Changes to an antibody Fv against a Rickettsia felis PPIase

The target was the PpiC domain of the parvulin-like PPIase from Rickettsia felis: KEQIKVAHILVKSQKEANNIKTKLSKGGNFTKLAEESSLDKASASNGGVIGYILLNQPGQLVPEFEKKAFALKVNEVSTPVKTDFGWHIIKVLE

The starting Fv, numbered sequentially along each chain: VH: EVQLVQSGAEVKKPGESLKISCKGSGYNLTNSHIGWVRQMPGKGLEWMGIINVHNNDTRYSPSFQGQVTISADKSISTAYLQWSSLKASDTAMYYCARVQHIIEAFAFWGQGTLVTVSS VL: DIVMTQSPDSLAVSLGERATINCKSSQSLLDSRLDENLLAWYQQKPGQPPKLLIYWASKRFSGVPDRFSGSGSGTDFTLTISSLQAEDVAVYYCQQTYSYPRTFGQGTKVEIK

The two are predicted to dock like this:
Amino acid sequence: KEQIKVAHILVKSQKEANNIKTKLSKGGNFTKLAEESSLDKASASNGGVIGYILLNQPGQLVPEFEKKAFALKVNEVSTPVKTDFGWHIIKVLE
Amino acid sequence: EVQLVQSGAEVKKPGESLKISCKGSGYNLTNSHIGWVRQMPGKGLEWMGIINVHNNDTRYSPSFQGQVTISADKSISTAYLQWSSLKASDTAMYYCARVQHIIEAFAFWGQGTLVTVSS
Amino acid sequence: DIVMTQSPDSLAVSLGERATINCKSSQSLLDSRLDENLLAWYQQKPGQPPKLLIYWASKRFSGVPDRFSGSGSGTDFTLTISSLQAEDVAVYYCQQTYSYPRTFGQGTKVEIK
């Protein structure tokens, strides 16, 4: 089965997510921004890395996140994604 | 559906060793955090500890530090709970559970492994 | 270690009535950046493993019926079952997810009256 390695930065509001996206567009470092800004403490301490997720494996993450992540190319950074946790900026690493 | 499949029930004598397992079925546990929870007969839930399956980084509740060993083998998507010398007071149901990223709660639980230690 | 104390230890509630379970932590569970309280509620039916009901004090986990709701903040939290059903007979546990070691409340048994 196909799988991807993903990272994210979770923030409280769309405004914060847009600010993160802007910093990334200006050459900001995803790893450092995740460590500094992400509300997901476990992944933030590891540069935002969640790990591998499998295509069509329900219950890994919320559907909105997974749908967006699998649509990204390797090294592509998403537009802000709303979930019940807040707002995510997602990056596919592999 | 995510499943955590635990090894079967055990009947042991005091002083014997035991290693029970928790394996991801249809799910790769490699970057997961797996916790272990004890429930003694008729009692509540006790958090024993947690392991990062990727690198074997572990944390124990002070009550269980030095009493059990939590380990993992990421190559086979399996976590373990282990005793070097069982006591009758180790008789309990043992659950493994996967931490849901972000919320840090146990969203997925194994079916449990009943360990009975008696003479 | 954060001590979690539930009340009552048990309660009997008629079908269709409201059940209320309280959980108190020995220190605040509020994460100021997330602006959420790091507390979870679990349901354990007889002979089954626990199931996650509520995370972050008030957020319903996927597939959990609307009759389950969580509230509270800081150190005082409540799980409410708005209209008790027969399948809700279980022991309910709160758990703080704020710091290690994670700790559970002692459990509250809910029965049909």
């Amino acid at each position: 089965k196909e799988q991807i390695k993903v990272a994210h930065i979770l923030v409280k509001s769309q405004k914060e997510a847009n600010n993160i996206k802007t910093k990334l567009s200006k050459g900001g470092n995803f790893t450092k921004l995740a460590e500094e800004s992400s509300l997901d403490k476990a992944s933030a301490s590891n540069g935002g890395v969640i790990g591998y997720i499998l295509l069509n494996q329900p219950g890994q993450l919320v559907p909105e996140f997974e749908k967006k992540a699998f649509a990204l190319k390797v090294n592509e950074v998403s537009t802000p994604v709303k979930t019940d946790f807040g707002w995510h900026i997602i990056k596919v690493l592999e | 559906e995510v499943q955590l499949v635990q090894s079967g029930a055990e009947v042991k004598k005091p002083g014997e060793s035991l290693k029970i397992s928790c394996k991801g079925s249809g799910y790769n546990l490699t970057n997961s955090h797996i916790g272990w929870v004890r429930q003694m007969p008729g009692k509540g839930l006790e958090w024993m500890g947690i392991i990062n399956v990727h690198n074997n980084d572990t944390r124990y509740s002070p009550s269980f530090q030095g009493q059990v060993t939590i380990s993992a083998d990421k190559s086979i998507s399996t976590a373990y709970l282990q005793w070097s010398s069982l006591k009758a007071s180790d008789t309990a149901m043992y659950y493994c559970a996967r931490v849901q990223h972000i919320i840090e709660a146990f969203a997925f639980w194994g079916q449990g492994t009943l360990v009975t230690v008696s003479s | 270690d954060i001590v979690m104390t539930q009340s009552p230890d048990s309660l009997a509630v008629s079908l269709g009535e409201r059940a209320t379970i309280n959980c108190k932590s020995s220190q605040s569970l509020l994460d100021s950046r997330l602006d959420e309280n790091l507390l979870a509620w679990y349901q354990q039916k007889p002979g089954q493993p626990p199931k996650l009901l509520i995370y972050w004090a008030s957020k319903r986990f996927s597939g959990v019926p609307d009759r389950f709701s969580g509230s509270g903040s800081g150190t005082d939290f409540t799980l409410t079952i708005s209209s008790l059903q027969a399948e809700d007979v279980a022991v309910y546990y709160c758990q703080q997810t704020y710091s290690y070691p994670r700790t559970f409340g002692q459990g509250t048994k809910v029965e049909i009256k």

Nothing was measured at the bench: all structures were predicted, and each outcome was judged by how a model rated the interface.

1. Heavy isoleucine 102 was changed to serine. In CDR-H3, the isoleucine had rested against target His8, Asp40 and Phe85. The mutant scored far below the starting design, which remained the reference. It could not be placed reliably, probably because a small polar side chain left the space beside those rings unfilled.

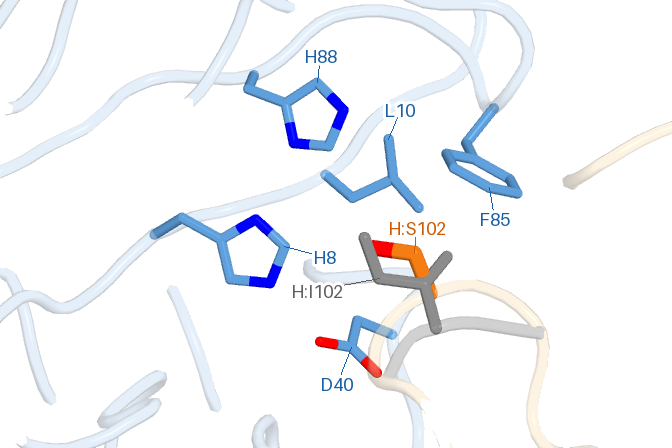
Heavy isoleucine 102 (gray) to serine (orange), with target His8, Leu10, Asp40, Phe85 and His88 in blue. The close-ups each come from a single predicted structure, whose polar contacts are dashed; the description keeps to bonds found in a majority of the models.

2. Heavy asparagine 28, a CDR-H1 residue that only grazed target Gln3, became threonine. This scored below the reference and was dropped. The pose was uncertain, and so faint an original contact did not explain the loss.

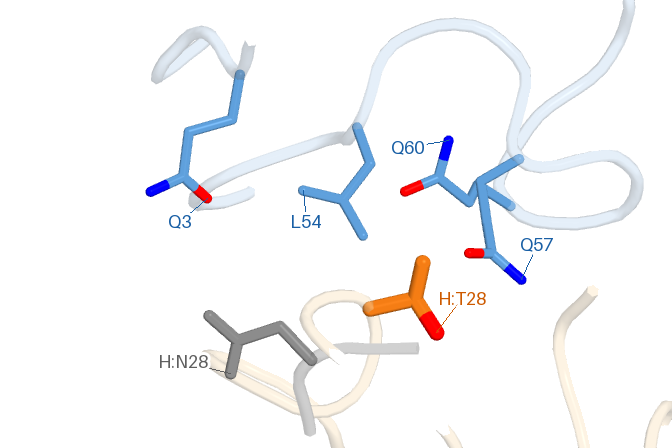
Heavy asparagine 28 to threonine, overlaid on the earlier pose, with target Gln3, Leu54, Gln57 and Gln60.

3. Heavy arginine 98 to serine was paired with light leucine 34 to lysine. The CDR-H3 arginine had no lasting target contact, while the CDR-L1 leucine lay against target Leu39. The pair scored far below the reference and gave no dependable pose. Either lost hydrophobic packing or a disturbed CDR-H3 base could have been responsible.

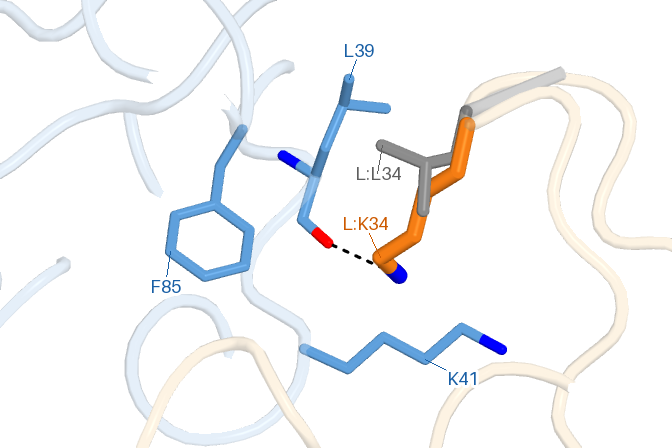
Light leucine 34 to lysine, with target Leu39, Lys41 and Phe85.

4. Heavy asparagine 56 went to serine, and light leucine 34 to arginine. The asparagine, in CDR-H2, had no regular partner; the leucine touched target Leu39. The mutant scored below the reference, with its placement unresolved. Both mutants with a charge at light 34 had now lost ground, suggesting that target Leu39 suited a nonpolar neighbor, though neither isolated that change.

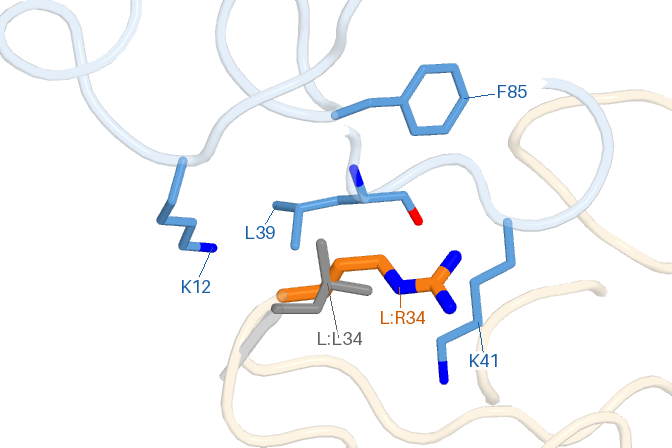
Light leucine 34 to arginine, with target Lys12, Leu39, Lys41 and Phe85.

5. Heavy arginine 98 to leucine came with heavy isoleucine 102 to glutamine. Only the isoleucine had steadily engaged the target, at His8, Asp40 and Phe85. Together they scored far below the reference, and no reliable complex emerged. Like serine, glutamine may have been too polar for that site, although removing the arginine could also have mattered.

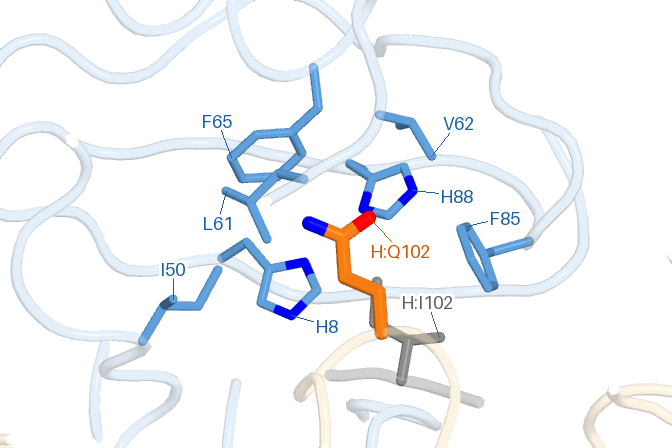
Heavy isoleucine 102 to glutamine, with target residues including His8, Ile50, Leu61 and Phe85.

6. Heavy tyrosine 27 in CDR-H1, which brushed target Leu54 and Gln60, was changed to asparagine. The mutant scored about level with the reference and was not kept. Heavy Asn27 leaned on target Tyr52, perhaps trading one modest contact for another.

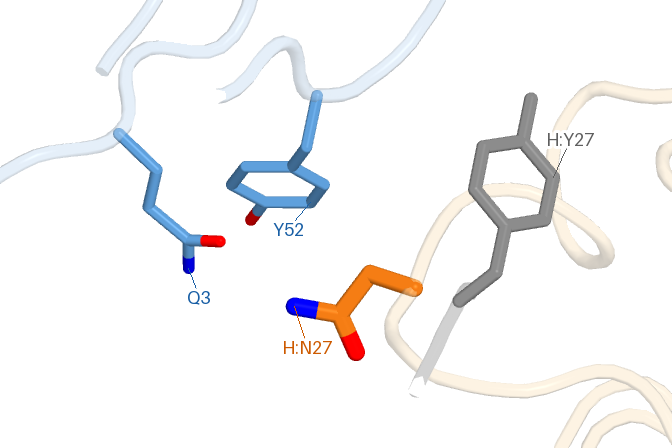
Heavy tyrosine 27 to asparagine, with the old binder overlaid on the new pose beside target Gln3 and Tyr52.

7. Light lysine 59 in CDR-L2, marginally in contact with target Asp84, became arginine. Scoring above the reference, this mutant replaced it. The arginine also only skimmed Asp84, but the backbone of light Leu34 gained a hydrogen bond to target Lys12. The benefit may therefore have been indirect, through a small shift in how the light chain sat.

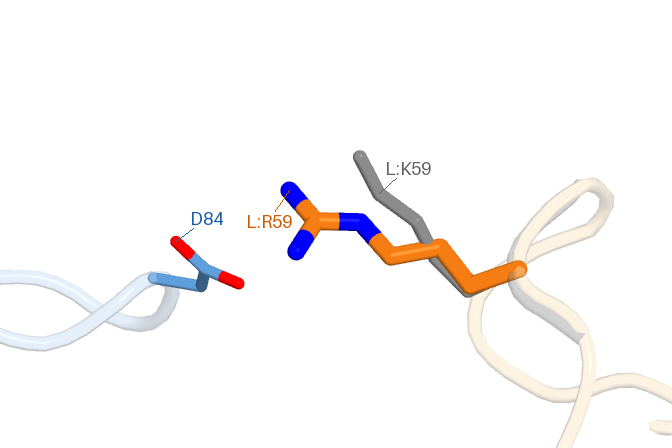
Light lysine 59 to arginine, with the old binder overlaid on the new pose beside target Asp84.

8. Light aspartate 35, a CDR-L1 residue without a consistent target partner, was changed to glutamate. It scored on a par with the reference, so aspartate stayed. The longer side chain reached target Lys12, packing against it and forming a salt bridge. Meanwhile heavy His54 lost its packing with target Asn46, and heavy His101 with target Ala42, possibly cancelling the gain.

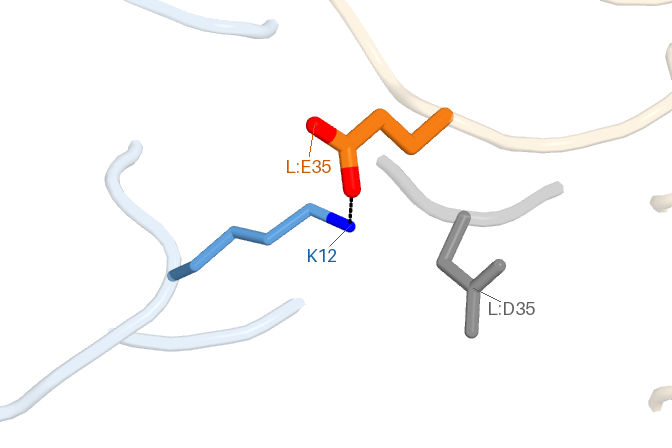
Light aspartate 35 to glutamate, with target Lys12.

9. Heavy glutamine 100 in CDR-H3 went to asparagine. The glutamine had hydrogen-bonded to the backbone of target Gln60. The mutant scored far below the reference and had no trustworthy pose. Asparagine kept the amide but was one methylene shorter, so it probably could not reach that backbone.

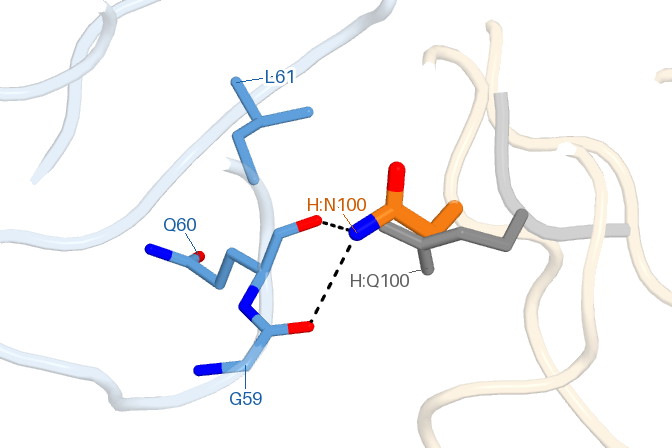
Heavy glutamine 100 to asparagine, with target Gly59, Gln60 and Leu61.

10. Light arginine 33 to tyrosine was combined with light arginine 59 to asparagine. The first, in CDR-L1, had hydrogen-bonded to the target Ser37 backbone and lain along Leu39; the second grazed target Asp84. This combination scored far below the reference, leaving the contacts uncertain. Tyrosine may have been unable to mimic arginine's flexible stem and hydrogen-bonding tip, but the mutant also removed the favorable light Arg59.

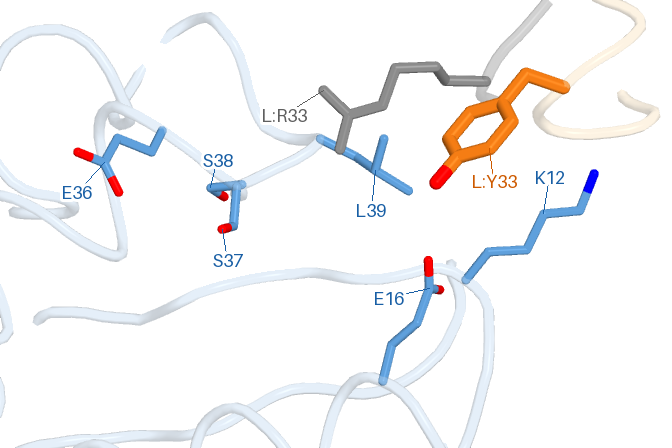
Light arginine 33 to tyrosine, with target residues including Glu36, Ser37 and Leu39.

11. Heavy asparagine 31 in CDR-H1 became aspartate. It had hydrogen-bonded to target Lys5 and rested on Val49 and Gly51. The mutant scored above the reference and was carried forward. The packing held, while the link to Lys5 became a salt bridge, the likely source of the gain. Heavy Asn52 also gained a hydrogen bond to target Asn46, and heavy Glu104 one to the target Ala42 backbone, although heavy His101 lost its packing against Ala42.

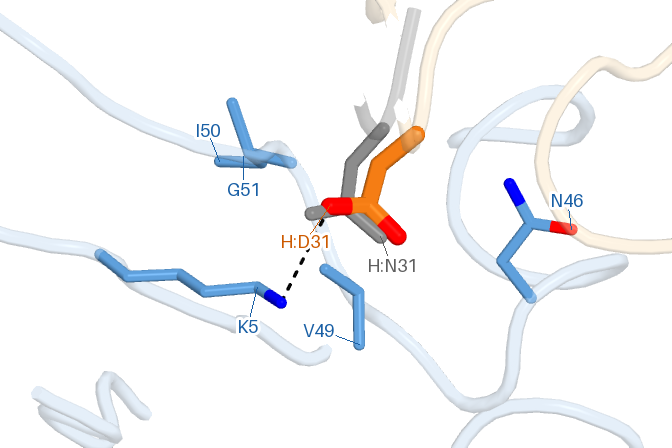
Heavy asparagine 31 to aspartate, with target Lys5, Asn46, Val49, Ile50 and Gly51.

12. Light aspartate 35, now just touching target Lys12, was changed to glutamate in the new reference. The two scored about alike, and the reference stood. This time glutamate merely brushed the lysine, apparently adding nothing.

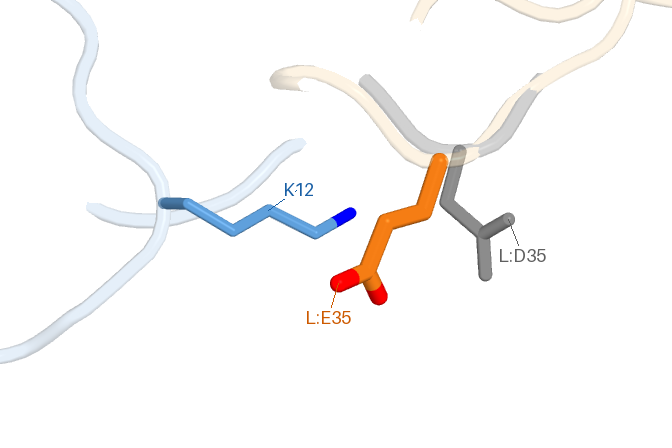
Light aspartate 35 to glutamate, beside target Lys12.

13. Light tryptophan 56 in CDR-L2, which lay against target Phe85, went to leucine. The mutant scored below the reference and was set aside. Leucine still met Phe85, but heavy Glu104 lost its hydrogen bond to target Ala42. The heavy Val2 backbone gained one to target Gln57, and heavy Tyr27 bonded to the target Tyr52 backbone and packed against Leu54. These additions did not compensate, perhaps because the broad indole had covered Phe85 more fully.

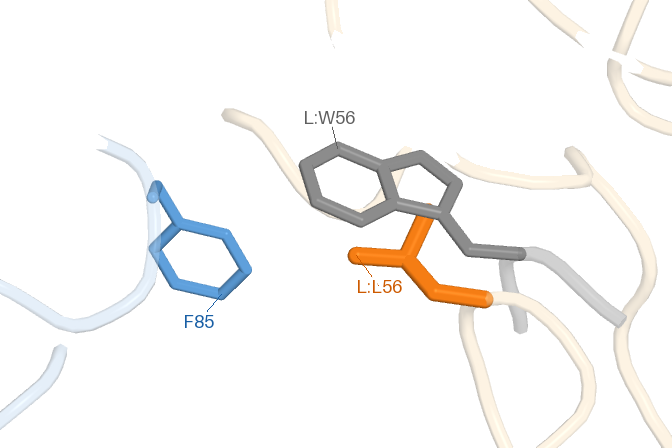
Light tryptophan 56 to leucine, with target Phe85.

14. Two CDR-H3 changes came together: heavy valine 99 to leucine and heavy histidine 101 to asparagine. The valine had no persistent contact, and the histidine sat against target Ile50. The pair scored above the reference and took its place. Heavy Leu99 grazed target Ala42, while heavy Asn101 retained Ile50 and added packing and a hydrogen bond with target Asp40. An amide donating to that carboxylate was a plausible reason, but neither change was tested alone.

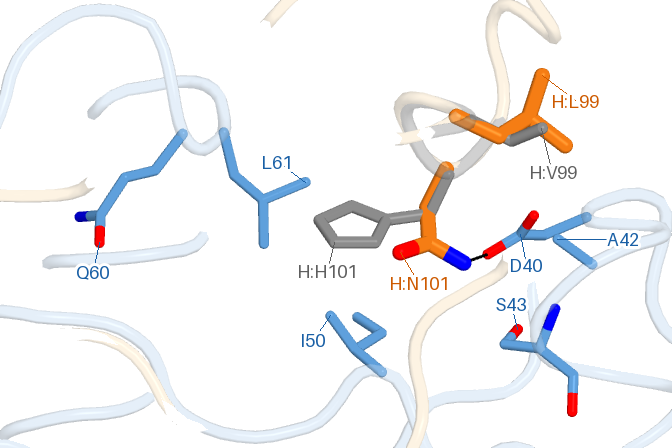
Heavy valine 99 to leucine and histidine 101 to asparagine, with target residues including Asp40, Ala42 and Ile50.

15. Light aspartate 35, still at the fringe of target Lys12, was changed to glutamate in this background. It scored roughly even with the reference and was not retained. The contact stayed faint, suggesting that extra length mattered little here.

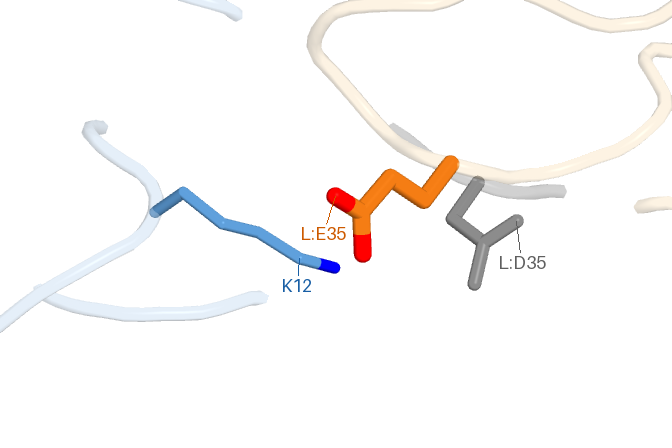
Light aspartate 35 to glutamate, shown with target Lys12.

16. Heavy aspartate 31 to glutamate accompanied light tyrosine 98 to glutamine. The aspartate had formed a salt bridge with target Lys5, packed against Val49 and Gly51, and hydrogen-bonded through its backbone to Asn46. The CDR-L3 tyrosine skimmed target Lys41. The mutant scored about the same as the reference, which was kept. Both new residues preserved those contacts; heavy Glu104 gained packing with target Lys41, and heavy Val2 lost it with target Gln57. At heavy 31, charge seemed to matter more than length.

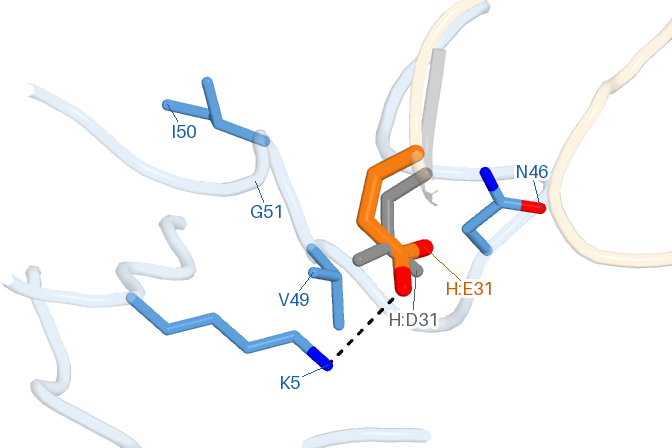
Heavy aspartate 31 to glutamate, with target Lys5, Asn46, Val49, Ile50 and Gly51.

The best design was mutant 14, carrying heavy Asp31, Leu99 and Asn101 with light Arg59. It scored far above the start, and its interface was predicted with moderate confidence.

Its sequence: VH: EVQLVQSGAEVKKPGESLKISCKGSGYNLTDSHIGWVRQMPGKGLEWMGIINVHNNDTRYSPSFQGQVTISADKSISTAYLQWSSLKASDTAMYYCARLQNIIEAFAFWGQGTLVTVSS VL: DIVMTQSPDSLAVSLGERATINCKSSQSLLDSRLDENLLAWYQQKPGQPPKLLIYWASRRFSGVPDRFSGSGSGTDFTLTISSLQAEDVAVYYCQQTYSYPRTFGQGTKVEIK

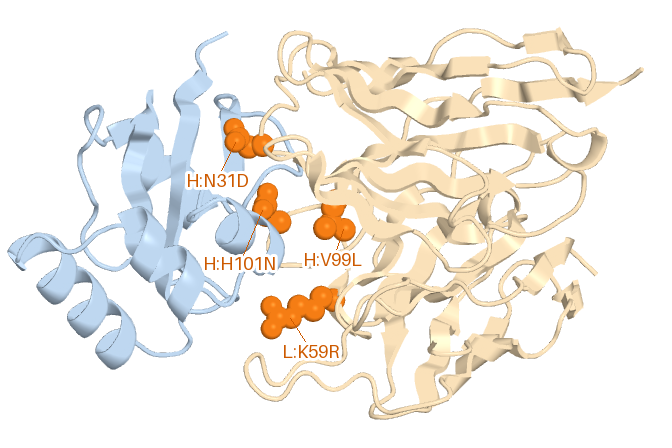
The final complex, with the target pale blue, the binder pale orange and side chains that differ from the start as orange spheres.

The predictions favored hydrophobic cover for target Phe85, supplied by heavy Ile102 and Ile103 and the aromatic light Tyr55 and Trp56. Heavy Ile102 also reached target His8 and Leu10. Nearby, they favored amides of suitable length: heavy Gln100 for the backbone of target Gly59 and Gln60, and heavy Asn101, introduced together with Leu99, for target Asp40.

Around this center, the models preferred an acid of either length at heavy 31, facing target Lys5. Light Arg33 and a nonpolar light Leu34 covered target Leu39, and light Asp31, never varied, paired with target Lys41. Arginine was favored at light 59, where it hydrogen-bonded to the target Asp84 backbone in the final model.

The predictions argued against a polar residue at heavy 102, a shorter amide at heavy 100, leucine at light 56 and threonine at heavy 28. Paired changes also cast doubt on putting a positive charge at light 34 or replacing heavy Arg98 or light Arg33. Lengthening light Asp35 toward target Lys12 brought no predicted benefit.